Designing a nanobody against a bacterial toxin

The target is a bacterial toxin, or possibly one domain of it: MYLAIKFSKSAFKHGITEADIRMAFDNVLYDERLDDSDGEEYINARFLLIGFDRNANLLEILYNIIDENTIKVFHAMKCRNIYLPRIKYKEN

The starting nanobody, numbered sequentially rather than by an antibody scheme, is: QVQLVESGGGLVQPGGSLRLSCAASGFTFSSYNMNWYRQVPGQGLEWVTSILNNGAEGYADSVKGRFTVSRDNPKSTVSLQMNSLKPEDTGVYYCMASYPKRRGYYHWGQGTQVTVSS

Co-folded model of the target and the binder:
């Protein structure tokens, strides 16, 4: 459970606003840990979130988990097609 | 329980139109974002369009200007109007309901076939 979102300066490099990033975390389509093969700690792991901005554009967002209650976003841009095949069926 | 049932697929010539519908039951429809995906033969799923619970509409670049998504919350339905259809639009179209605040929580329909061919 994440109560706080912090941002690196790099998160805004492609012109995505903080408001749209926060919207994407409230409208998640897909979420995946990218560095799963090496057993890295969650604090150093990169996570991909695909979510909707306020205009229903798909965003790709990369973040780290800083602690139990905090994440840090370091990348956000309009979602590139290369990430769309990662969507998986889930129940529960 | 939750059900999503797509309809309206079929065979159409290039340049033609189809309207897909998705009937939903078993959840509070107005609280969910509704999504259309398609599966092209030999490829994975491709996002087509979504309409959020606040009414915002998003489209994949490949369908912008040709496809229009809409929802009717009282009837618990989402629709996809597909115009100027191309052979590349051929595939199985899936309706999917996603709950905005639950990561990775999805309900999928069974799909309806759309074939665009002369």
């Amino acid at each position: 459970m994440y109560l706080a979102i912090k941002f690196s300066k790099s998160a805004f490099k492609h012109g995505i606003t903080e408001a749209d990033i926060r919207m994407a975390f409230d409208n998640v389509l897909y979420d995946e840990r990218l560095d799963d093969s090496d057993g890295e700690e969650y604090i150093n792991a990169r996570f991909l979130l695909i979510g909707f901005d306020r205009n229903a554009n798909l965003l790709e967002i990369l973040y780290n988990i800083i602690d139990e209650n905090t994440i840090k976003v370091f990348h956000a841009m309009k979602c590139r097609n290369i990430y769309l095949p990662r969507i998986k069926y889930k129940e529960n | 329980q939750v059900q999503l049932v797509e309809s309206g697929g079929g065979l159409v010539q290039p340049g033609g139109s189809l309207r897909l519908s998705c009937a939903a039951s078993g959840f509070t429809f107005s609280s969910y974002n509704m999504n259309w995906y398609r599966q092209v033969p030999g490829q994975g799923l491709e996002w087509v369009t979504s309409i959020l619970n606040n009414g915002a509409e998003g489209y994949a670049d490949s369908v912008k200007g040709r496809f229009t998504v809409s929802r009717d919350n009282p009837k618990s339905t989402v629709s996809l109007q597909m115009n100027s259809l191309k052979p590349e639009d051929t595939g199985v179209y899936y309706c999917m309901a996603s709950y905005p605040k639950r990561r990775g929580y999805y309900h999928w329909g069974q799909g309806t076939q759309v074939t665009v061919s002369s």

Every structure and every effect on binding described here is a computed prediction, not a measurement.

Round 1 swaps A56->G in the binder's CDR2, and predicted binding is reduced. The alanine only grazes target R54, N55 and A56, yet with glycine the nanobody cannot be placed reliably. Removing the methyl group may make the loop too flexible. The starting design remains the current lead.

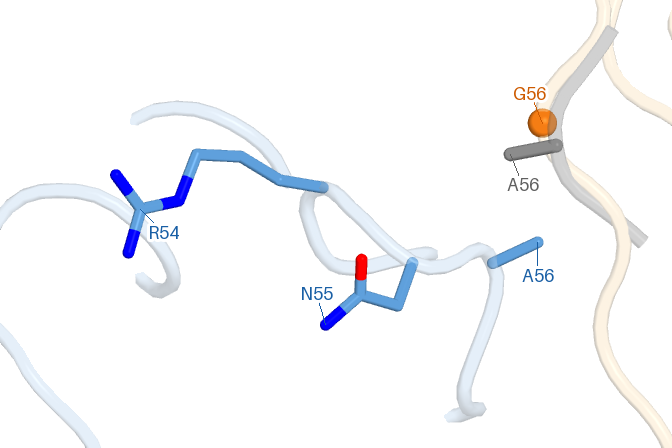
Binder A56->G beside target R54, N55 and A56, with the old side chain in gray, the new one in orange and target residues in blue. Only one of the repeated predictions is pictured each time, with dashes for its possible hydrogen bonds; the description keeps to bonds found in a majority of the models.

Round 2 tries Y99->D + Y105->G in CDR3, a pair predicted to be beneficial. Neither tyrosine holds a steady contact with the target. Afterwards D99 just brushes target V28, and G105 still has no lasting partner. The contacts do not explain the gain, and neither swap can be credited alone. Both are carried forward.

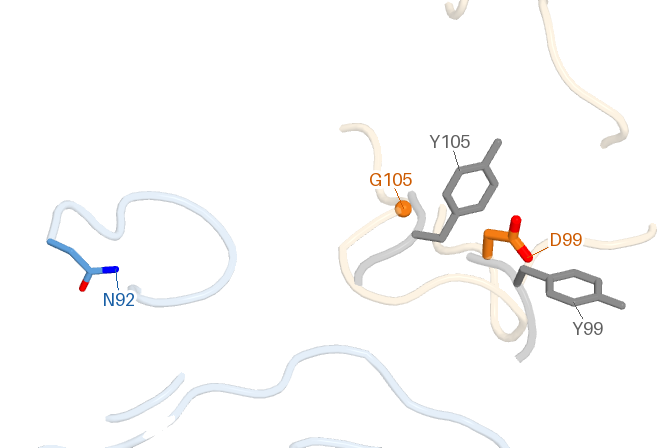
Binder Y99->D + Y105->G, shown with target N92.

In round 3, G58->T in CDR2 is predicted to destabilize the complex severely. The glycine lies lightly against target N55 and A56, and the threonine variant has no convincing binding mode. A branched side chain probably does not fit so close to this surface. The swap is dropped.

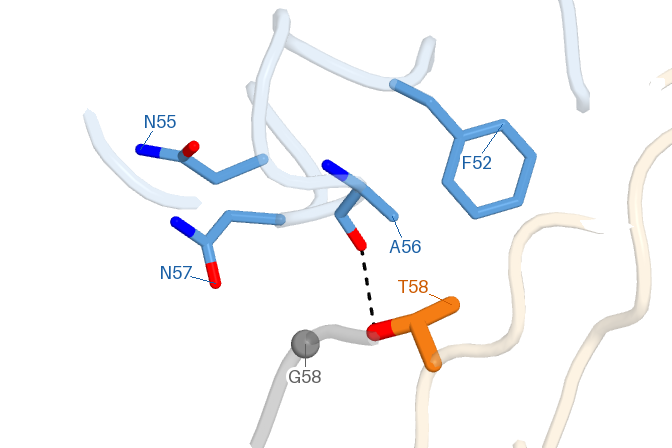
Binder G58->T among target F52, N55, A56 and N57.

Round 4 makes Y106->F in CDR3, and predicted binding is greatly reduced. The tyrosine rests on target I87 and hydrogen-bonds to its backbone. Phenylalanine lies against target Y30, I87 and K90 but has no hydroxyl to make that bond, and binder Y94 also loses its contact with target K88. Nonpolar contact seems a poor substitute for a directional anchor here, so Y106 stays.

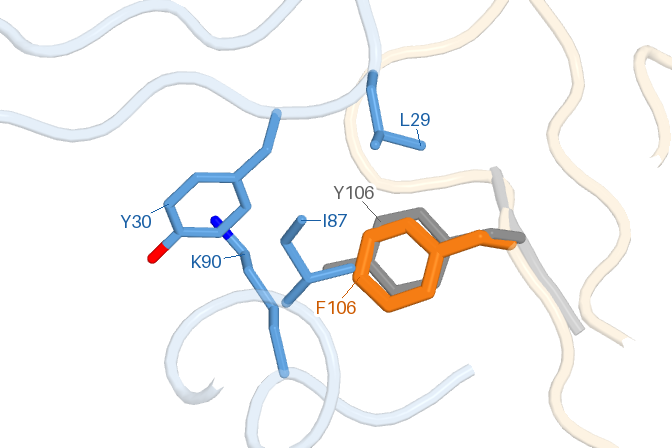
Binder Y106->F with target L29, Y30, I87 and K90.

Round 5 combines L52->V + G58->V in CDR2 and is predicted to be strongly deleterious. In the current lead, binder L52 sits against target F52 and A56, while G58 skims target N55 and A56. The variant cannot be docked with confidence. Valine may be too short at 52, too bulky at 58, or both, and neither swap is kept.

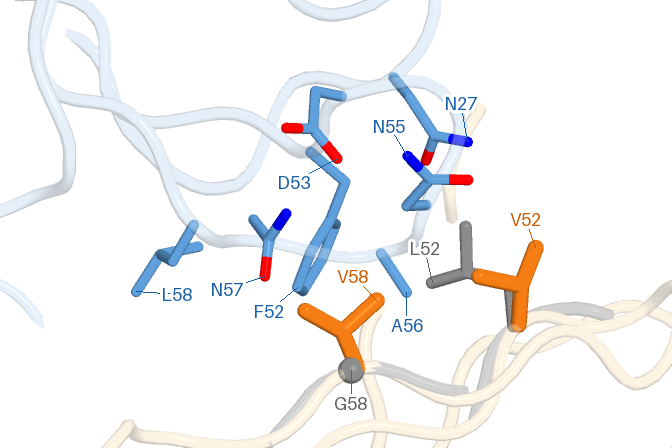
Binder L52->V + G58->V laid onto the earlier pose, with target F52, N55, A56 and their neighbors.

With G58->I alone in round 6, predicted binding is again sharply reduced. Glycine's light touch on target N55 and A56 gives way to an uncertain placement, even with binder L52 intact. Every branched residue tried here goes with a large loss, which suggests that the position needs glycine's small size or its backbone freedom. G58 is retained.

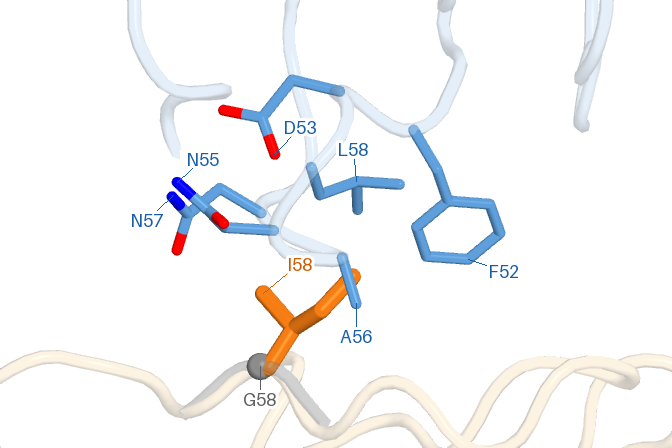
Binder G58->I overlaid on the earlier pose, near target F52, N55, A56, N57 and L58.

Round 7 pairs N35->F + Y59->D, in CDR1 and CDR2, and is predicted to destabilize the complex. F35 presses on target F52, which the asparagine only brushed, while position 59 stays in faint contact with target N57. Binder Y37 and W47 gain contacts with target L58 and N57, and binder S50 trades its packing on target F52 for a hydrogen bond to the backbone of target A56. The bond from binder N33 to target N27 disappears. The rearrangement apparently costs more than it returns, and the pair is set aside.

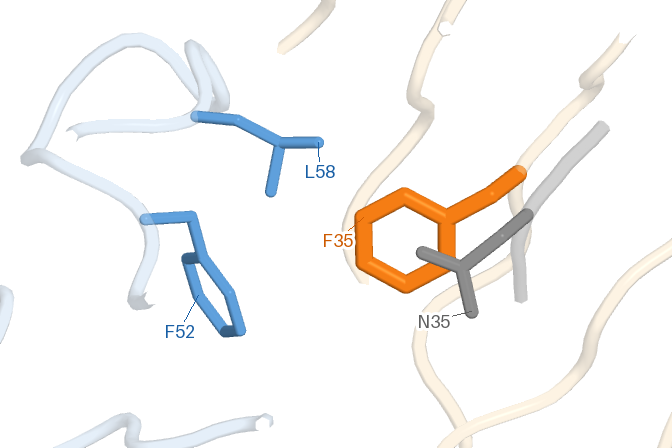
Binder N35->F next to target F52 and L58.

Round 8, N54->T in CDR2, is predicted to be neutral. Neither side chain engages the target consistently, so there is probably little to gain or lose. The current lead stands.

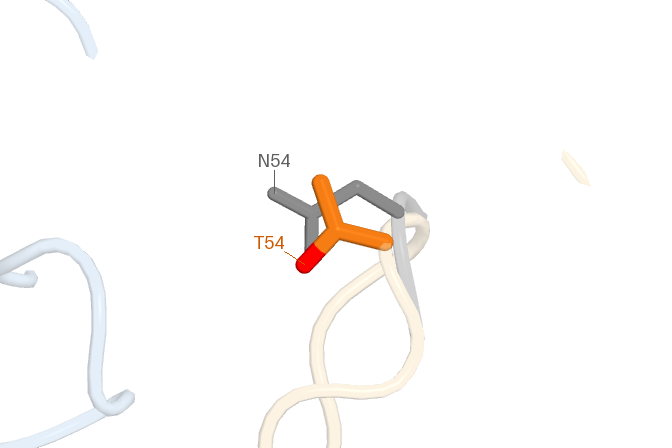
Binder N54->T, with no target residue near enough to draw.

Round 9 tests E57->S in CDR2, and predicted binding is essentially unchanged. Both residues merely skim target N55 and A56, suggesting that the negative charge matters little here. The swap is not adopted.

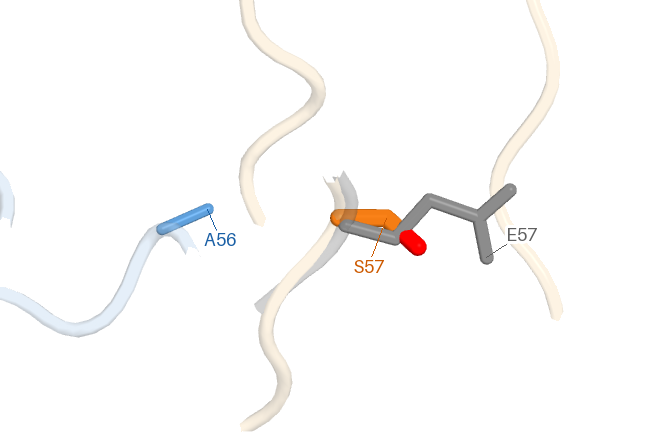
Binder E57->S beside target A56.

In round 10, G104->R in CDR3 is predicted to stabilize the complex. The glycine scarcely reaches target L29. Arginine forms a backbone-to-backbone hydrogen bond with that residue, lies against target Y30, and makes both a hydrogen bond to the backbone of target D31 and a salt bridge to its side chain. Binder Q39 also gains a hydrogen bond to target Y89. A long, positive side chain seems well suited to a strand that offers an aromatic ring followed by an acid. R104 joins the current lead.

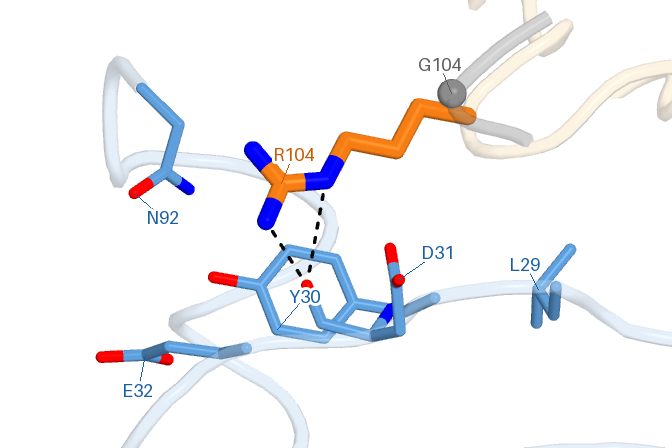
Binder G104->R with target L29, Y30, D31, E32 and N92.

Round 11 makes R102->G in CDR3, which is predicted to be highly deleterious. The arginine has only a glancing contact with target V28, yet without it no dependable complex emerges. So slight a contact does not explain the loss, though glycine might loosen the loop. R102 stays.

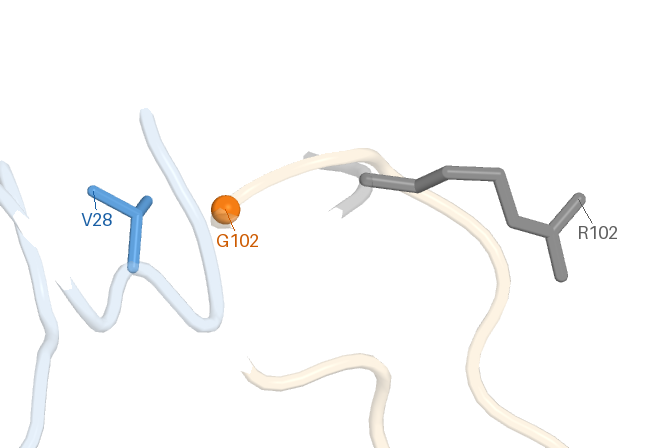
Binder R102->G placed on the earlier pose, beside target V28.

Round 12 brings Y59->T + S98->M, in CDR2 and CDR3, and predicted binding is greatly reduced. Position 59 still only brushes target N57. M98 settles against target V28, L29 and F52, where serine just grazed the latter two, and binder W47 picks up target N57. However, two hydrogen bonds vanish: binder N33 to target N27, and the backbone bond from binder R104 to target L29. Methionine may wedge the surfaces apart, although its effect is not isolated. Both swaps are discarded.

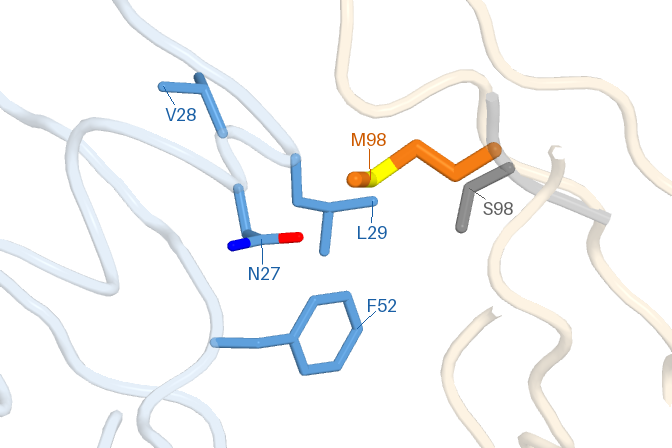
Binder S98->M among target N27, V28, L29 and F52.

In round 13, A56->W in CDR2 is predicted to destabilize the complex greatly. The alanine lightly meets target R54 and A56, whereas the tryptophan variant finds no reliable placement. Taken with round 1, this suggests that alanine is small enough to fit while restraining the backbone more than glycine does. It remains in the current lead.

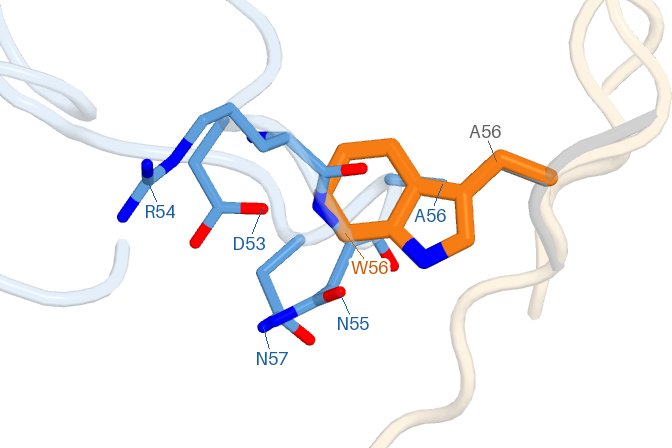
Binder A56->W superposed on the earlier pose, with target D53 through N57.

Round 14 swaps R103->L in CDR3, and predicted binding is improved. The arginine lies against target V28 and D31 and forms a salt bridge with D31. Leucine gives up the bridge, keeps both packing contacts and adds target Y30, while binder P100 regains the backbone hydrogen bond to target V28 seen in the starting design. With binder R104 already pairing with the aspartate, a nonpolar neighbor may be more useful than a second positive charge. L103 is carried forward.

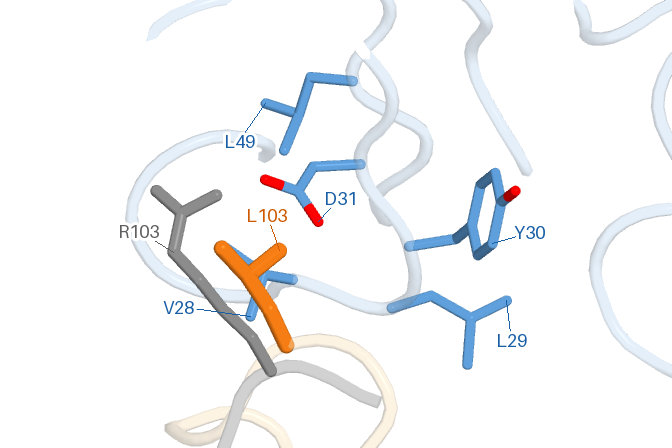
Binder R103->L with target V28, L29, Y30, D31 and L49.

Round 15, P100->G in CDR3, is predicted to be deleterious. Glycine preserves the backbone bond to target V28 but loses proline's contact with target N27, and a new contact between binder Y37 and target L58 does not make up the difference. The ring probably contributes some packing and rigidity, and P100 is kept.

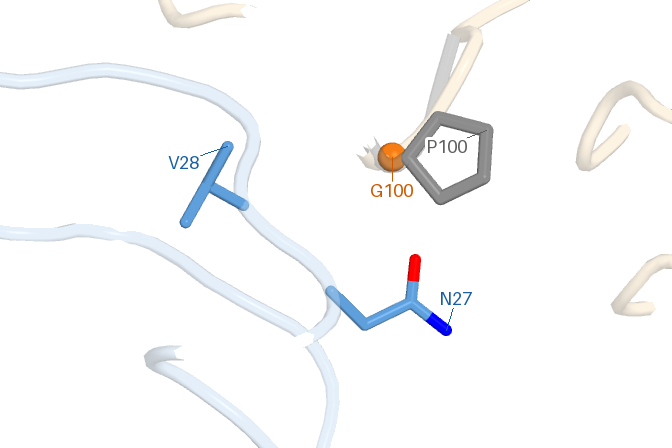
Binder P100->G beside target N27 and V28.

Round 16 tries N35->S + P100->G, and predicted binding is about unchanged. G100 again keeps the bond to target V28 and loses target N27, while S35, like the asparagine, hardly touches target F52. Binder Y37 and W47 gain contacts with target L58 and N57. Comparison with round 15 suggests that serine offsets the cost of glycine, though its own contacts do not show how. The current lead is not replaced.

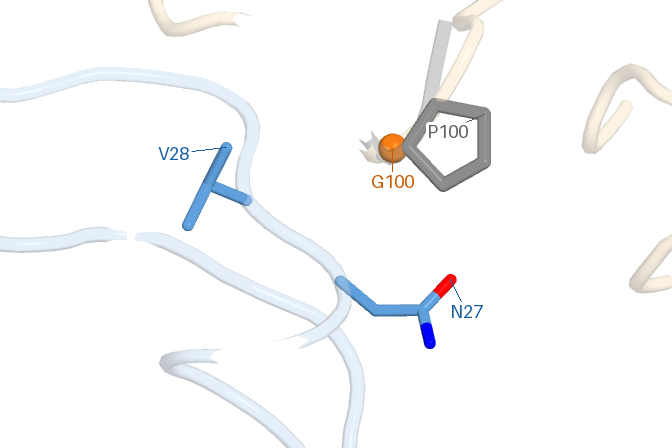
The binder's P100->G swap from this pair, with target N27 and V28.

In round 17, L52->P + L103->T is predicted to be strongly deleterious. Binder L52 covers target F52 and A56, and L103 covers target V28, Y30 and D31. With both replaced, the binding mode becomes uncertain. Proline may distort CDR2, and threonine offers less nonpolar surface, but their shares of the loss cannot be separated. Both leucines stay.

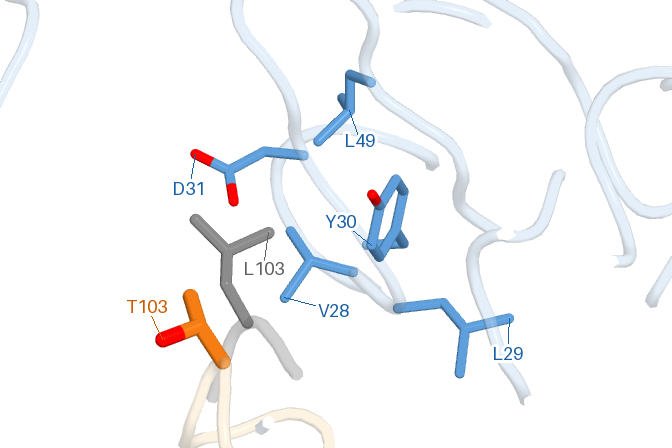
Binder L103->T laid onto the earlier pose, with target V28 through D31 and L49.

Round 18 makes R104->N, and predicted binding is sharply reduced. Asparagine keeps the hydrogen bonds to the backbones of target L29 and D31 and still rests on target Y30, but the salt bridge to D31 is gone. Target Y30 also loses binder L103 and meets binder Y106 instead. Since so much else survives, the charge pair is probably central to arginine's value, and R104 is retained.

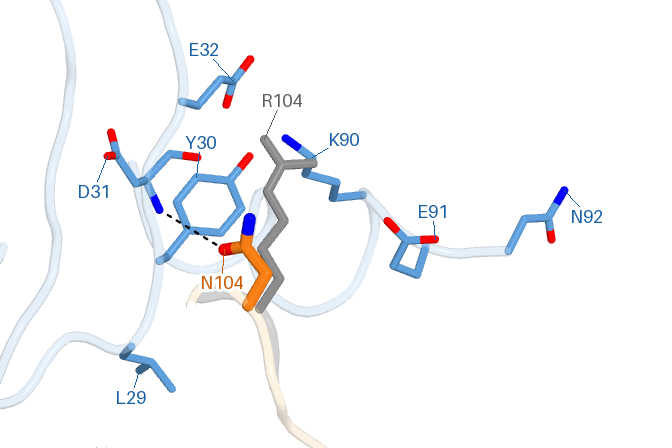
Binder R104->N with target L29 through E32 and K90 through N92.

Round 19, K101->R in CDR3, is predicted to be neutral. Both residues are positive and only graze target V28, so the interface has little reason to change. The swap is not taken up.

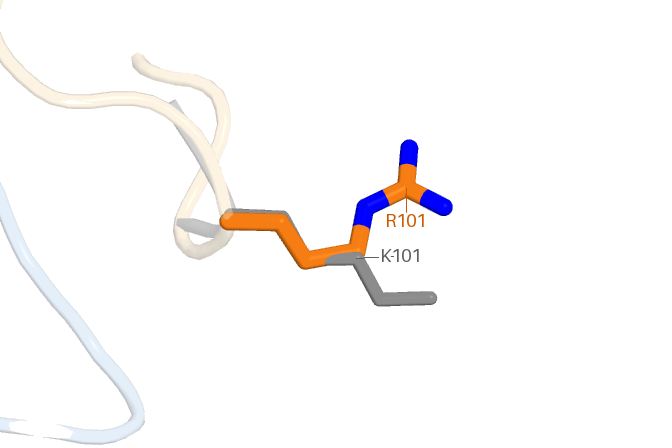
Binder K101->R, with no target residue close enough to be shown.

The best design is the one from round 14, carrying Y99->D + R103->L + G104->R + Y105->G. Its interface is modelled with confidence, and its predicted binding is greatly improved over the start. Its sequence is: QVQLVESGGGLVQPGGSLRLSCAASGFTFSSYNMNWYRQVPGQGLEWVTSILNNGAEGYADSVKGRFTVSRDNPKSTVSLQMNSLKPEDTGVYYCMASDPKRLRGYHWGQGTQVTVSS

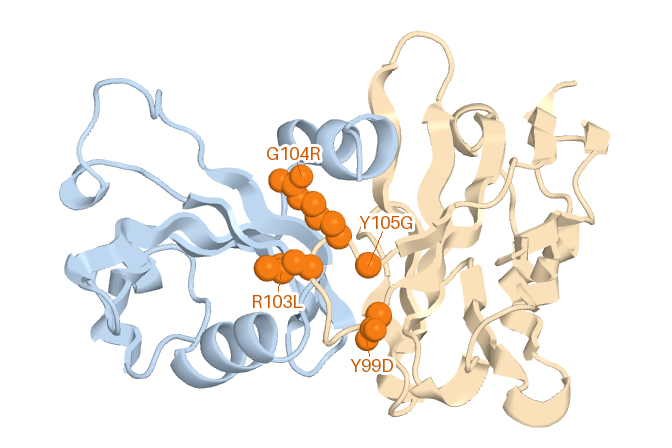
The whole final complex, with the target in pale blue, the binder in pale orange and the side chains that differ from the start as orange spheres.

Against this target, the predictions favor a CDR3 that follows target N27 through D31. Binder position 104 is best served by arginine, which combines backbone hydrogen bonds with a salt bridge to target D31. Beside it, 103 prefers a nonpolar leucine, and proline at 100 suits target N27 and V28. Position 106 calls for tyrosine, whose hydroxyl can reach the backbone of target I87. Around this core, binder N33 hydrogen-bonds to target N27, binder S50 and L52 cover target F52, and binder M96 meets target L29. The framework adds nonpolar contacts from Y37, L45, Y94 and W108 to the target helix bearing L84, I87 and K88, along with a hydrogen bond from Q39 to target Y89.

The predictions also favor keeping CDR2 compact, with alanine at 56 and glycine at 58. They argue against branched residues at 58, glycine at 102, removing the charge at 104 or the hydroxyl at 106, and extra packing that comes at the price of existing hydrogen bonds.